The target is a type II toxin-antitoxin system VapC family toxin from Glycomyces.

Target sequence: MTDGLELSALGLLDTCTVIDFSEIDRAHLPKISAVCTITMAELEAGPHAARDDTAEEVRRRQRLQWAQVSFPDPLPFDRQAAATYGSAHLLYLSAGRKPRKFFADLLIASVAIANQLPLYTRNAKDFEPLRSMLDIREV

Starting nanobody, numbered sequentially along its chain: QLQLVESGGGLVQAGGSMRLSCAASGSISNYQIGWHRQAPGKQRELVAAILRRITLYDDSVKGRFTISRDNTKNTVYLQMNSLKVEDTAVYYCARLSSAKPGGENYWGQGTQVTVSS

In silico complex, binder last:
Amino acid sequence: MTDGLELSALGLLDTCTVIDFSEIDRAHLPKISAVCTITMAELEAGPHAARDDTAEEVRRRQRLQWAQVSFPDPLPFDRQAAATYGSAHLLYLSAGRKPRKFFADLLIASVAIANQLPLYTRNAKDFEPLRSMLDIREV
Amino acid sequence: QLQLVESGGGLVQAGGSMRLSCAASGSISNYQIGWHRQAPGKQRELVAAILRRITLYDDSVKGRFTISRDNTKNTVYLQMNSLKVEDTAVYYCARLSSAKPGGENYWGQGTQVTVSS
Repeated sequence: MTDGLELSALGLLDTCTVIDFSEIDRAHLPKISAVCTITMAELEAGPHAARDDTAEEVRRRQRLQWAQVSFPDPLPFDRQAAATYGSAHLLYLSAGRKPRKFFADLLIASVAIANQLPLYTRNAKDFEPLRSMLDIREV
Repeated sequence: QLQLVESGGGLVQAGGSMRLSCAASGSISNYQIGWHRQAPGKQRELVAAILRRITLYDDSVKGRFTISRDNTKNTVYLQMNSLKVEDTAVYYCARLSSAKPGGENYWGQGTQVTVSS
């Protein structure tokens, strides 16, 4: 359950939240937004995935450039995040989900848990098995 | 209980510089620390944070403010350059809480920064 009176001062955005950033009411976002290197990797791949659609490739390249300027110091997926990943993986197995299907999500969530940050996402249900370890905020 | 005490504020002309200090009662190496400010009539807002190896900044201070820490002195600093009248506020340092938004932080008295034109 979200405390509706106060928003987090700092939070980690997942990739879809970064993609939709301009469409999200700023009141629902943290005062300072962080991203991790997993999200930057997904954004780096974006233009190449759209290489056969020139208009979409351009949109994705512009998004990547904006994200690079906006988040110049992304949080790394480091040793502590890697150690956290094991617990996150188990929680998905216990919930009857396939961790490999949610691999990028689990890596991003592991960075959030390791840094004790709430995770901001468009799809809170994708992270539901992690609620015991992670403050999940749907935006 | 970790206690944090702010110092270093004062009066400065626009375009000037100032460094704030946040002295801790014990080790800060495992804590995430933020500098917040509260201008008259406004809500307290986070402007800079230091998490283990990285620093994060609000857009309003990027390129002008630098947060750093010295673990041997148990002190976090906020170097403020190119100060603007809009930076006038009481500045506070506090642990960042991950449990709830606006969680139970202990706020000190803060340090006043006044930027005159």

All structures and binding effects are predictions from computer-generated interfaces, not measurements.

The first design is p.Ile54Thr/p.Glu104Lys. In the binder's CDR2, Ile54 rests against target Asp73 and Leu75, while Glu104 in CDR3 has no stable contact. After these replacements, the binder shows a predicted gain in affinity over the starting sequence. The pose shifts, but Thr54 keeps the same partners and Lys104 gains none, so the contacts do not reveal the cause. Both pass into the parent sequence, the best design so far, on which the next is built.

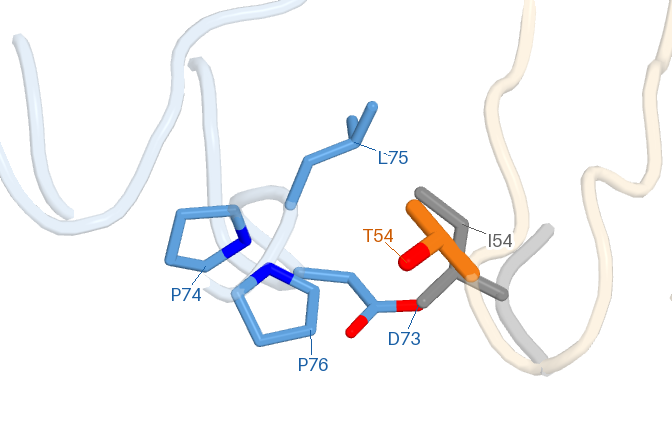
The p.Ile54Thr site, with the old side chain gray, the new one orange, and target Asp73, Pro74, Leu75 and Pro76 blue. These views use one predicted model apiece and draw its polar contacts as dashes; only those that persist from model to model count as bonds in the text.

Next comes p.Leu51Met/p.Thr54Ile/p.Ser97Gly/p.Ser98Asp. In CDR2, Leu51 contacts target Leu10 and Leu117, and Thr54 meets target Asp73 and Leu75. In CDR3, Ser97 has no regular partner and Ser98 grazes target Leu7. The binding outlook is likely strongly negative. No reliable pose emerges, so no single replacement can be blamed, and the parent sequence stands.

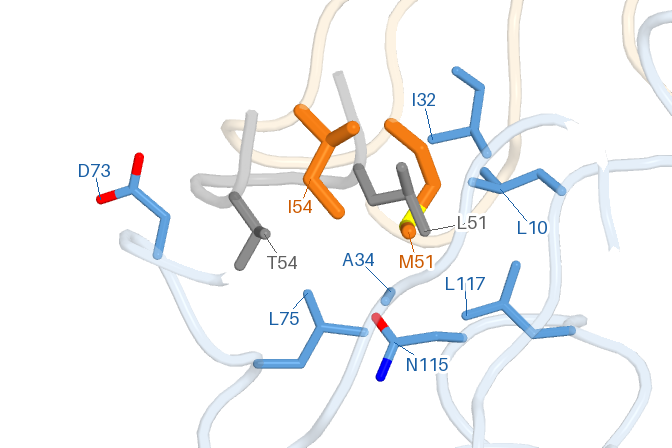
Replacements p.Leu51Met/p.Thr54Ile among target residues including Leu10, Asp73, Leu75 and Leu117.

The design p.Leu56Met/p.Tyr57Lys/p.Ala99Phe/p.Asn105Leu alters the same two loops. Binder Leu56 lies against target strand residues Leu10 and Ala34, and Tyr57 brushes target Ile32. In CDR3, Ala99 just reaches target Leu7, while Asn105 has no lasting contact. With these replacements in place, the binder is predicted to underperform the parent sequence by a wide margin. Its placement is too uncertain to explain the loss, and all four are dropped.

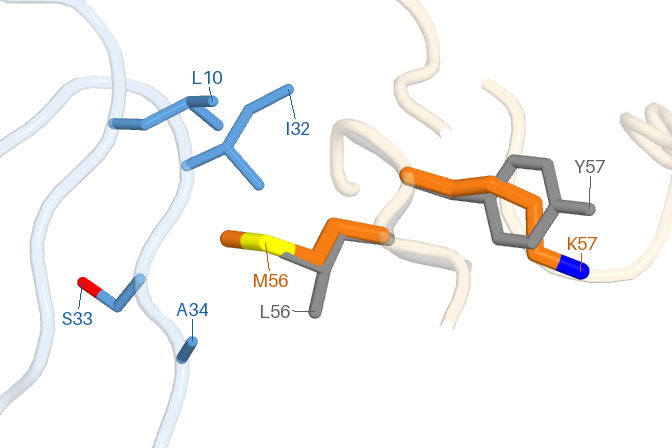
Replacements p.Leu56Met/p.Tyr57Lys beside target Leu10, Ile32, Ser33 and Ala34.

The single replacement p.Thr54Ile restores the starting residue where threonine meets target Asp73 and Leu75. Here the replacement sharply lowers predicted binding. Ile54 contacts target Leu10 and Leu75, and the pose shifts. Binder Asn30 and Tyr31 reach target Gln80 and Gln116, respectively, but framework Glu45 loses its salt bridge to target Lys31, and framework Leu46 leaves target Ala9 and Ile32. Threonine stays, and probably accounts for the first design's gain: its small, partly polar side chain may better suit a spot between an aspartate and a leucine.

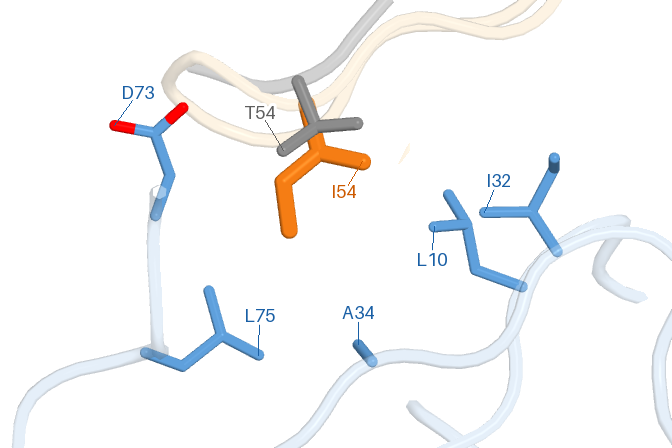
Replacement p.Thr54Ile near target Leu10, Asp73 and Leu75, with the old binder overlaid on the new pose.

In p.Arg53Ser/p.Tyr57Ile/p.Lys100Gly/p.Asn105Ser, the outgoing CDR2 residues Arg53 and Tyr57 lightly touch target Asp73 and Ile32, respectively, and neither CDR3 residue has a stable partner. Introducing this set is expected to lower binding to the target greatly. Ser53 hydrogen-bonds to target Asp73, and in a shifted pose CDR1 gains hydrogen bonds to target Ser8, Asp78 and Gln80. However, binder Glu45 and Leu46 again lose their salt bridge and packing, which suggests that the new bonds cannot substitute for this framework anchor. The set is discarded.

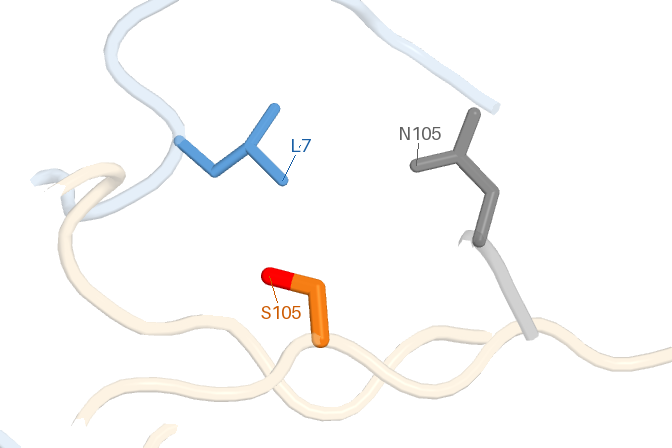
Replacement p.Asn105Ser and target Leu7, with the old binder overlaid on the new pose.

The design p.Leu56Gln puts an amide where CDR2 leucine nestles against target Leu10 and Ala34. After p.Leu56Gln, the binder shows a large loss in computed affinity relative to the parent sequence. No dependable pose is found. A likely reason is that glutamine must shed water to enter a nonpolar patch whose side chains offer no hydrogen bonds in return. Leucine is retained.

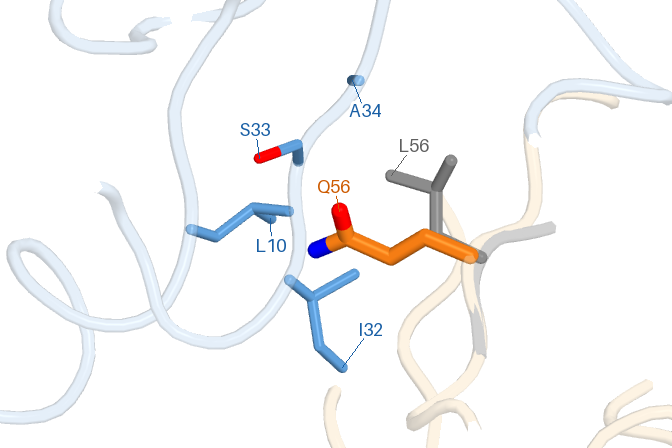
Replacement p.Leu56Gln, overlaid on the earlier pose, beside target Leu10, Ile32 and Ala34.

In CDR3, p.Leu96Tyr replaces a leucine that only skims target Leu10. The predicted binding outlook is strongly negative. The binder can no longer be placed with confidence, and the old contact seems too slight to explain this. The larger, rigid ring may crowd the interface or disturb the loop. Leu96 stays.

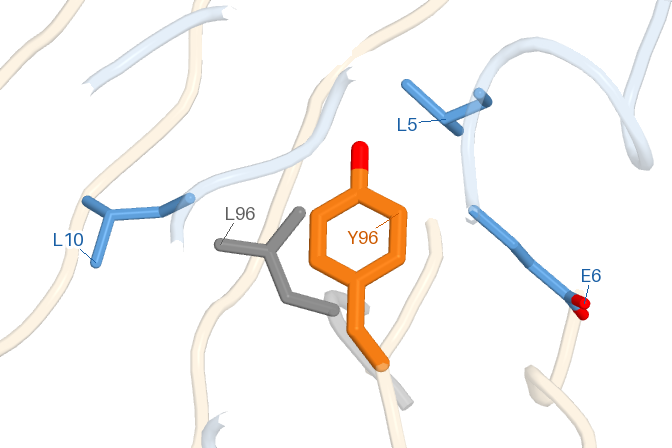
Replacement p.Leu96Tyr with target Leu5, Glu6 and Leu10.

The design p.Leu51Ile moves the branch point of the CDR2 side chain that contacts target Leu10 and Leu117. With p.Leu51Ile in place, the binder is predicted to outperform the parent sequence. Ile51 keeps target Leu117 and exchanges target Leu10 for Leu75 and Asn115. Because the two isomers are alike in size and hydrophobicity, shape is the probable explanation. Ile51 joins the parent sequence.

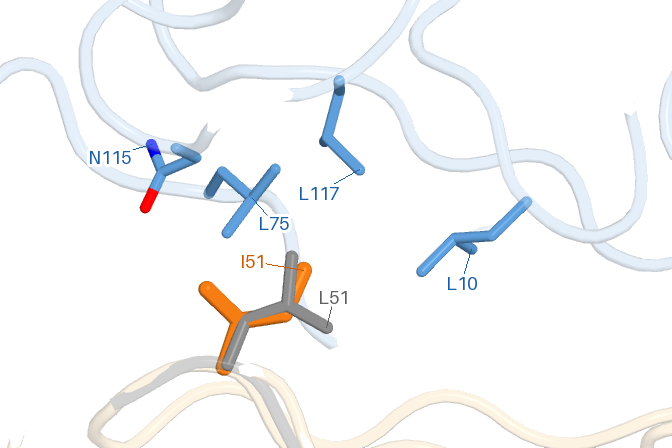
Replacement p.Leu51Ile among target Leu10, Leu75, Asn115 and Leu117.

The replacement p.Ala99Arg adds a positive charge at a CDR3 position that now has no consistent target contact. Here arginine keeps predicted binding about steady. It finds no stable partner either, and presumably stays in solvent. The parent sequence keeps alanine.

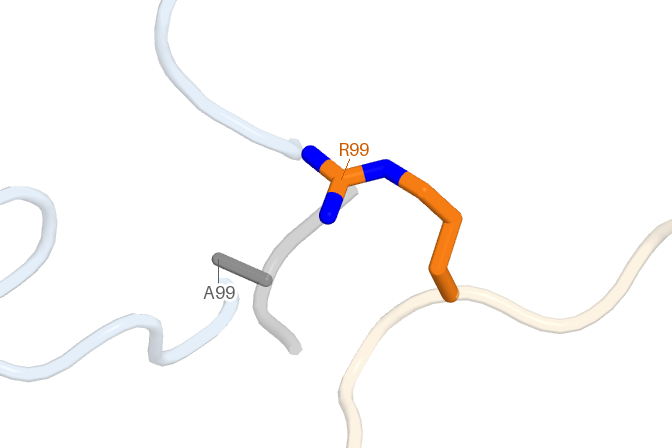
Replacement p.Ala99Arg, with the old binder overlaid on the new pose and no target residue close enough to draw.

The design p.Gln32Arg/p.Ala99Arg pairs that replacement with one in CDR1, where Gln32 hydrogen-bonds to the backbone of target Asn115. Introducing the pair is expected to leave binding to the target essentially intact. Arg32 bonds to the backbone of target Gln116 instead, Arg99 grazes target Leu7, and binder Asn105 gains a hydrogen bond to target Glu6. Trading one backbone bond for another plausibly yields little, and neither replacement is kept.

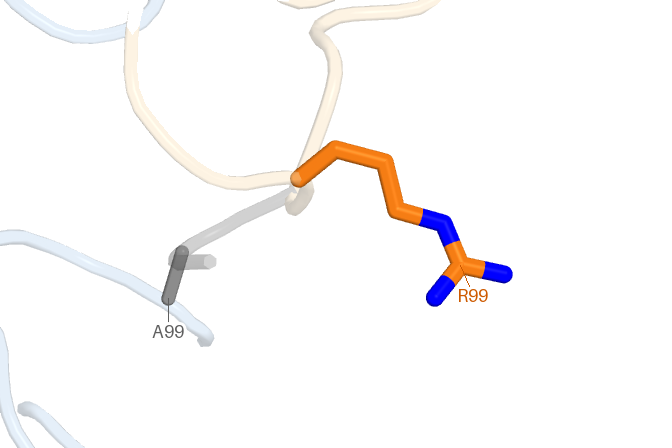
The p.Ala99Arg site in this pair, with the old binder overlaid on the new pose and no target residue within drawing range.

In CDR2, p.Thr54Gln/p.Tyr57Thr replaces the threonine beside target Asp73 and Leu75 and the tyrosine brushing target Ile32. After these replacements, the binder shows a loss in modelled affinity relative to the parent sequence. Gln54 adds a hydrogen bond to target Asp73 and contact with target Pro76, binder Ile51 reaches target Leu10, and Thr57 remains marginal. Binder Thr55, however, loses a hydrogen bond to target Asp73. The longer glutamine may displace its neighbor from the aspartate, although its effect is not isolated. Both are set aside.

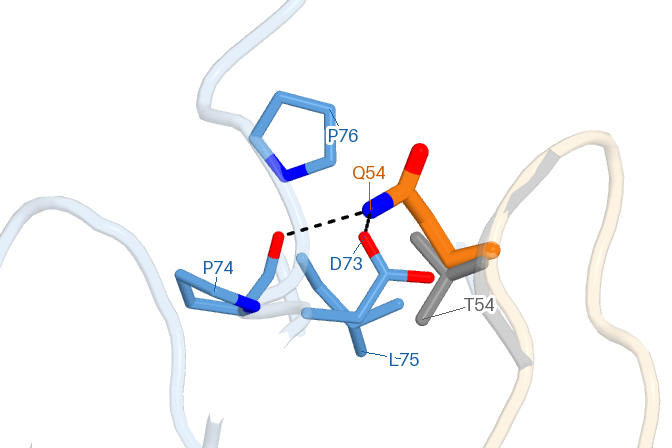
Replacement p.Thr54Gln beside target Asp73, Pro74, Leu75 and Pro76.

The design p.Tyr31Asn/p.Gln32Arg/p.Ser97Gly/p.Gly103Leu spans CDR1 and CDR3. Binder Gln32 bonds to the backbone of target Asn115, Ser97 grazes target Gln116, and Tyr31 and Gly103 lack stable contacts. The binding outlook is predicted to be positive. Arg32 keeps the backbone bond and also hydrogen-bonds to and lies against target Gln116. Asn31 and Gly97 have no regular partners, and Leu103 only skims target Gln116. Elsewhere, binder Ala99 meets target Asp135, while binder Lys100 contacts target Leu134 and hydrogen-bonds to the backbone of target Arg131. Glycine's flexibility may help CDR3 settle there, but the gain belongs to the set, and all four enter the parent sequence.

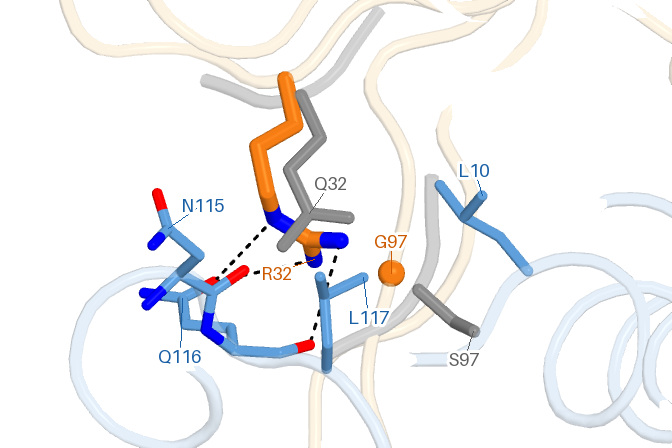
Replacements p.Gln32Arg/p.Ser97Gly with target Leu10, Asn115, Gln116 and Leu117.

Next is p.Arg32Pro/p.Thr54Ile/p.Pro101Thr/p.Asn105Thr. Binder Arg32 bonds to target Asn115 and Gln116, and Thr54 meets target Asp73 and Leu75. In CDR3, Pro101 rests on target Gln116 and Asn105 on target Glu6. With these replacements in place, the binder is expected to underperform the parent sequence. Pro32 makes only glancing contacts and Thr101 disengages, while Ile54 adds target Pro76 and Thr105 keeps its partner. Binder Asn31 gains a hydrogen bond to target Gln116, but binder Leu56, Lys62 and Ser98 lose contacts. Proline's inability to donate hydrogen bonds and the return of Ile54 may both contribute. None is kept.

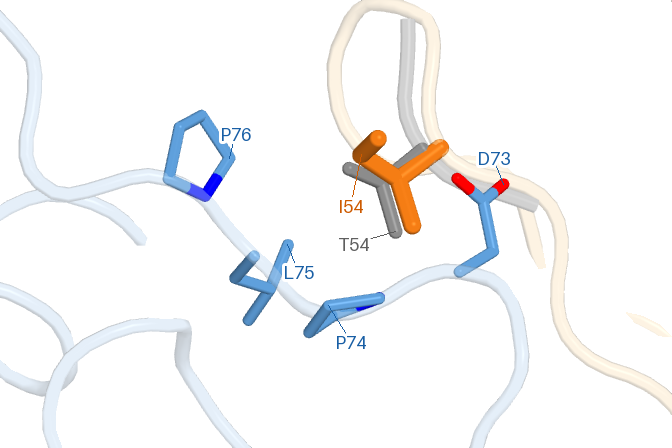
Replacement p.Thr54Ile beside target Asp73, Pro74, Leu75 and Pro76.

The design p.Arg32Lys/p.Ile51Ser/p.Leu56Tyr/p.Leu96Phe changes that same hydrogen-bonding arginine and three aliphatic binder residues. Ile51 contacts target Leu75, Asn115 and Leu117, Leu56 contacts target Leu10 and Ala34, and Leu96 brushes target Leu10. Here the replacements lower computed binding severely. No trustworthy pose results. Lost nonpolar surface at 51 and aromatic bulk at 56 and 96 are plausible but inseparable causes. The parent sequence stands.

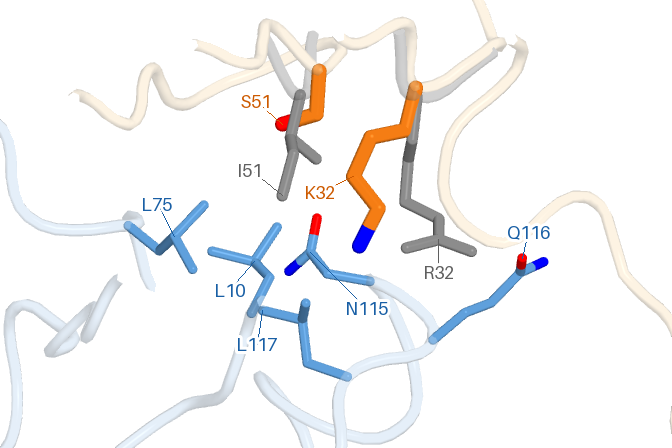
Replacements p.Arg32Lys/p.Ile51Ser, overlaid on the earlier pose, near target Leu75, Asn115, Gln116 and Leu117.

The replacement p.Tyr57Phe removes the hydroxyl from the CDR2 ring that grazes target Ile32. Introducing it is predicted to leave binding to the target about the same. Phe57 makes the same light contact, and binder Arg52 adds packing against target Gln80. The hydroxyl appears to contribute little, and the parent sequence keeps tyrosine.

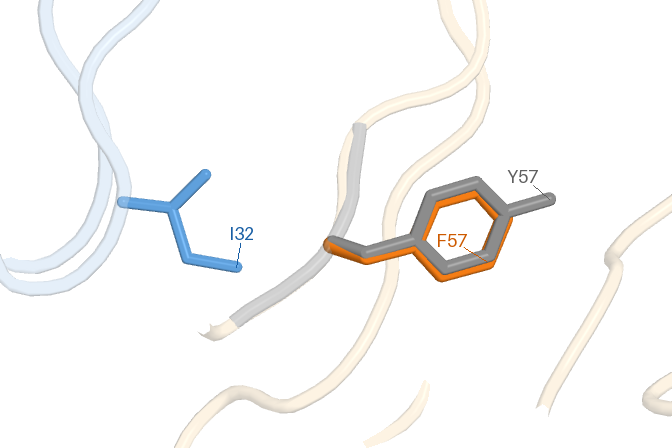
Replacement p.Tyr57Phe beside target Ile32.

The best design overall carries p.Tyr31Asn/p.Gln32Arg/p.Leu51Ile/p.Ile54Thr/p.Ser97Gly/p.Gly103Leu/p.Glu104Lys. Its interface is modelled with confidence, and its predicted binding is far better than that of the starting nanobody.

Final sequence: QLQLVESGGGLVQAGGSMRLSCAASGSISNNRIGWHRQAPGKQRELVAAIIRRTTLYDDSVKGRFTISRDNTKNTVYLQMNSLKVEDTAVYYCARLGSAKPGLKNYWGQGTQVTVSS

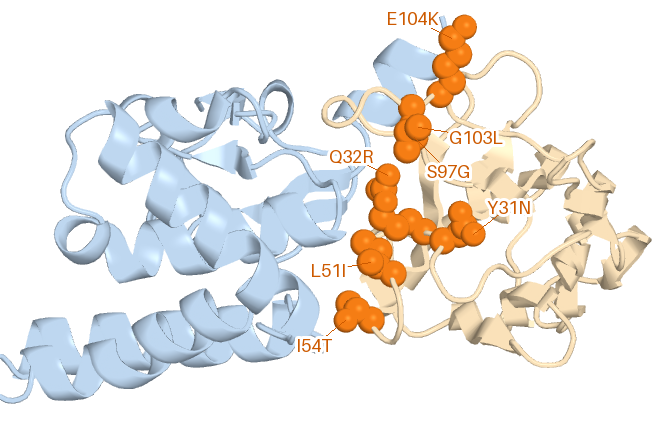
The whole final complex, with the target pale blue, the binder pale orange and side chains that differ from the start as orange spheres.

Against this target, the predictions favor a binder centered on CDR2, with branched aliphatic side chains on the nonpolar patch: Ile51 against target Leu75 and Leu117, and Leu56 against target Leu10 and Ala34. Small polar residues, Thr54 and Thr55, suit target Asp73, while binder Arg52 forms a salt bridge with target Asp78. Binder Glu45 and Asp58 pair with target Lys31, binder Asp59 pairs with target Arg26, and framework Leu46 covers target Ala9 and Ile32. A hydrogen-bond donor at binder position 32 engages target Asn115 and Gln116, and CDR3 extends the interface to target Arg131 through Asp135.

The predictions disfavor isoleucine at binder position 54, glutamine at 56, tyrosine at 96, and poses that give up the Glu45 and Leu46 contacts, even in exchange for new hydrogen bonds. Proline at 32, methionine or serine at 51, glutamine at 54, methionine or tyrosine at 56 and phenylalanine at 96 are also suspect, although they appear only in combinations.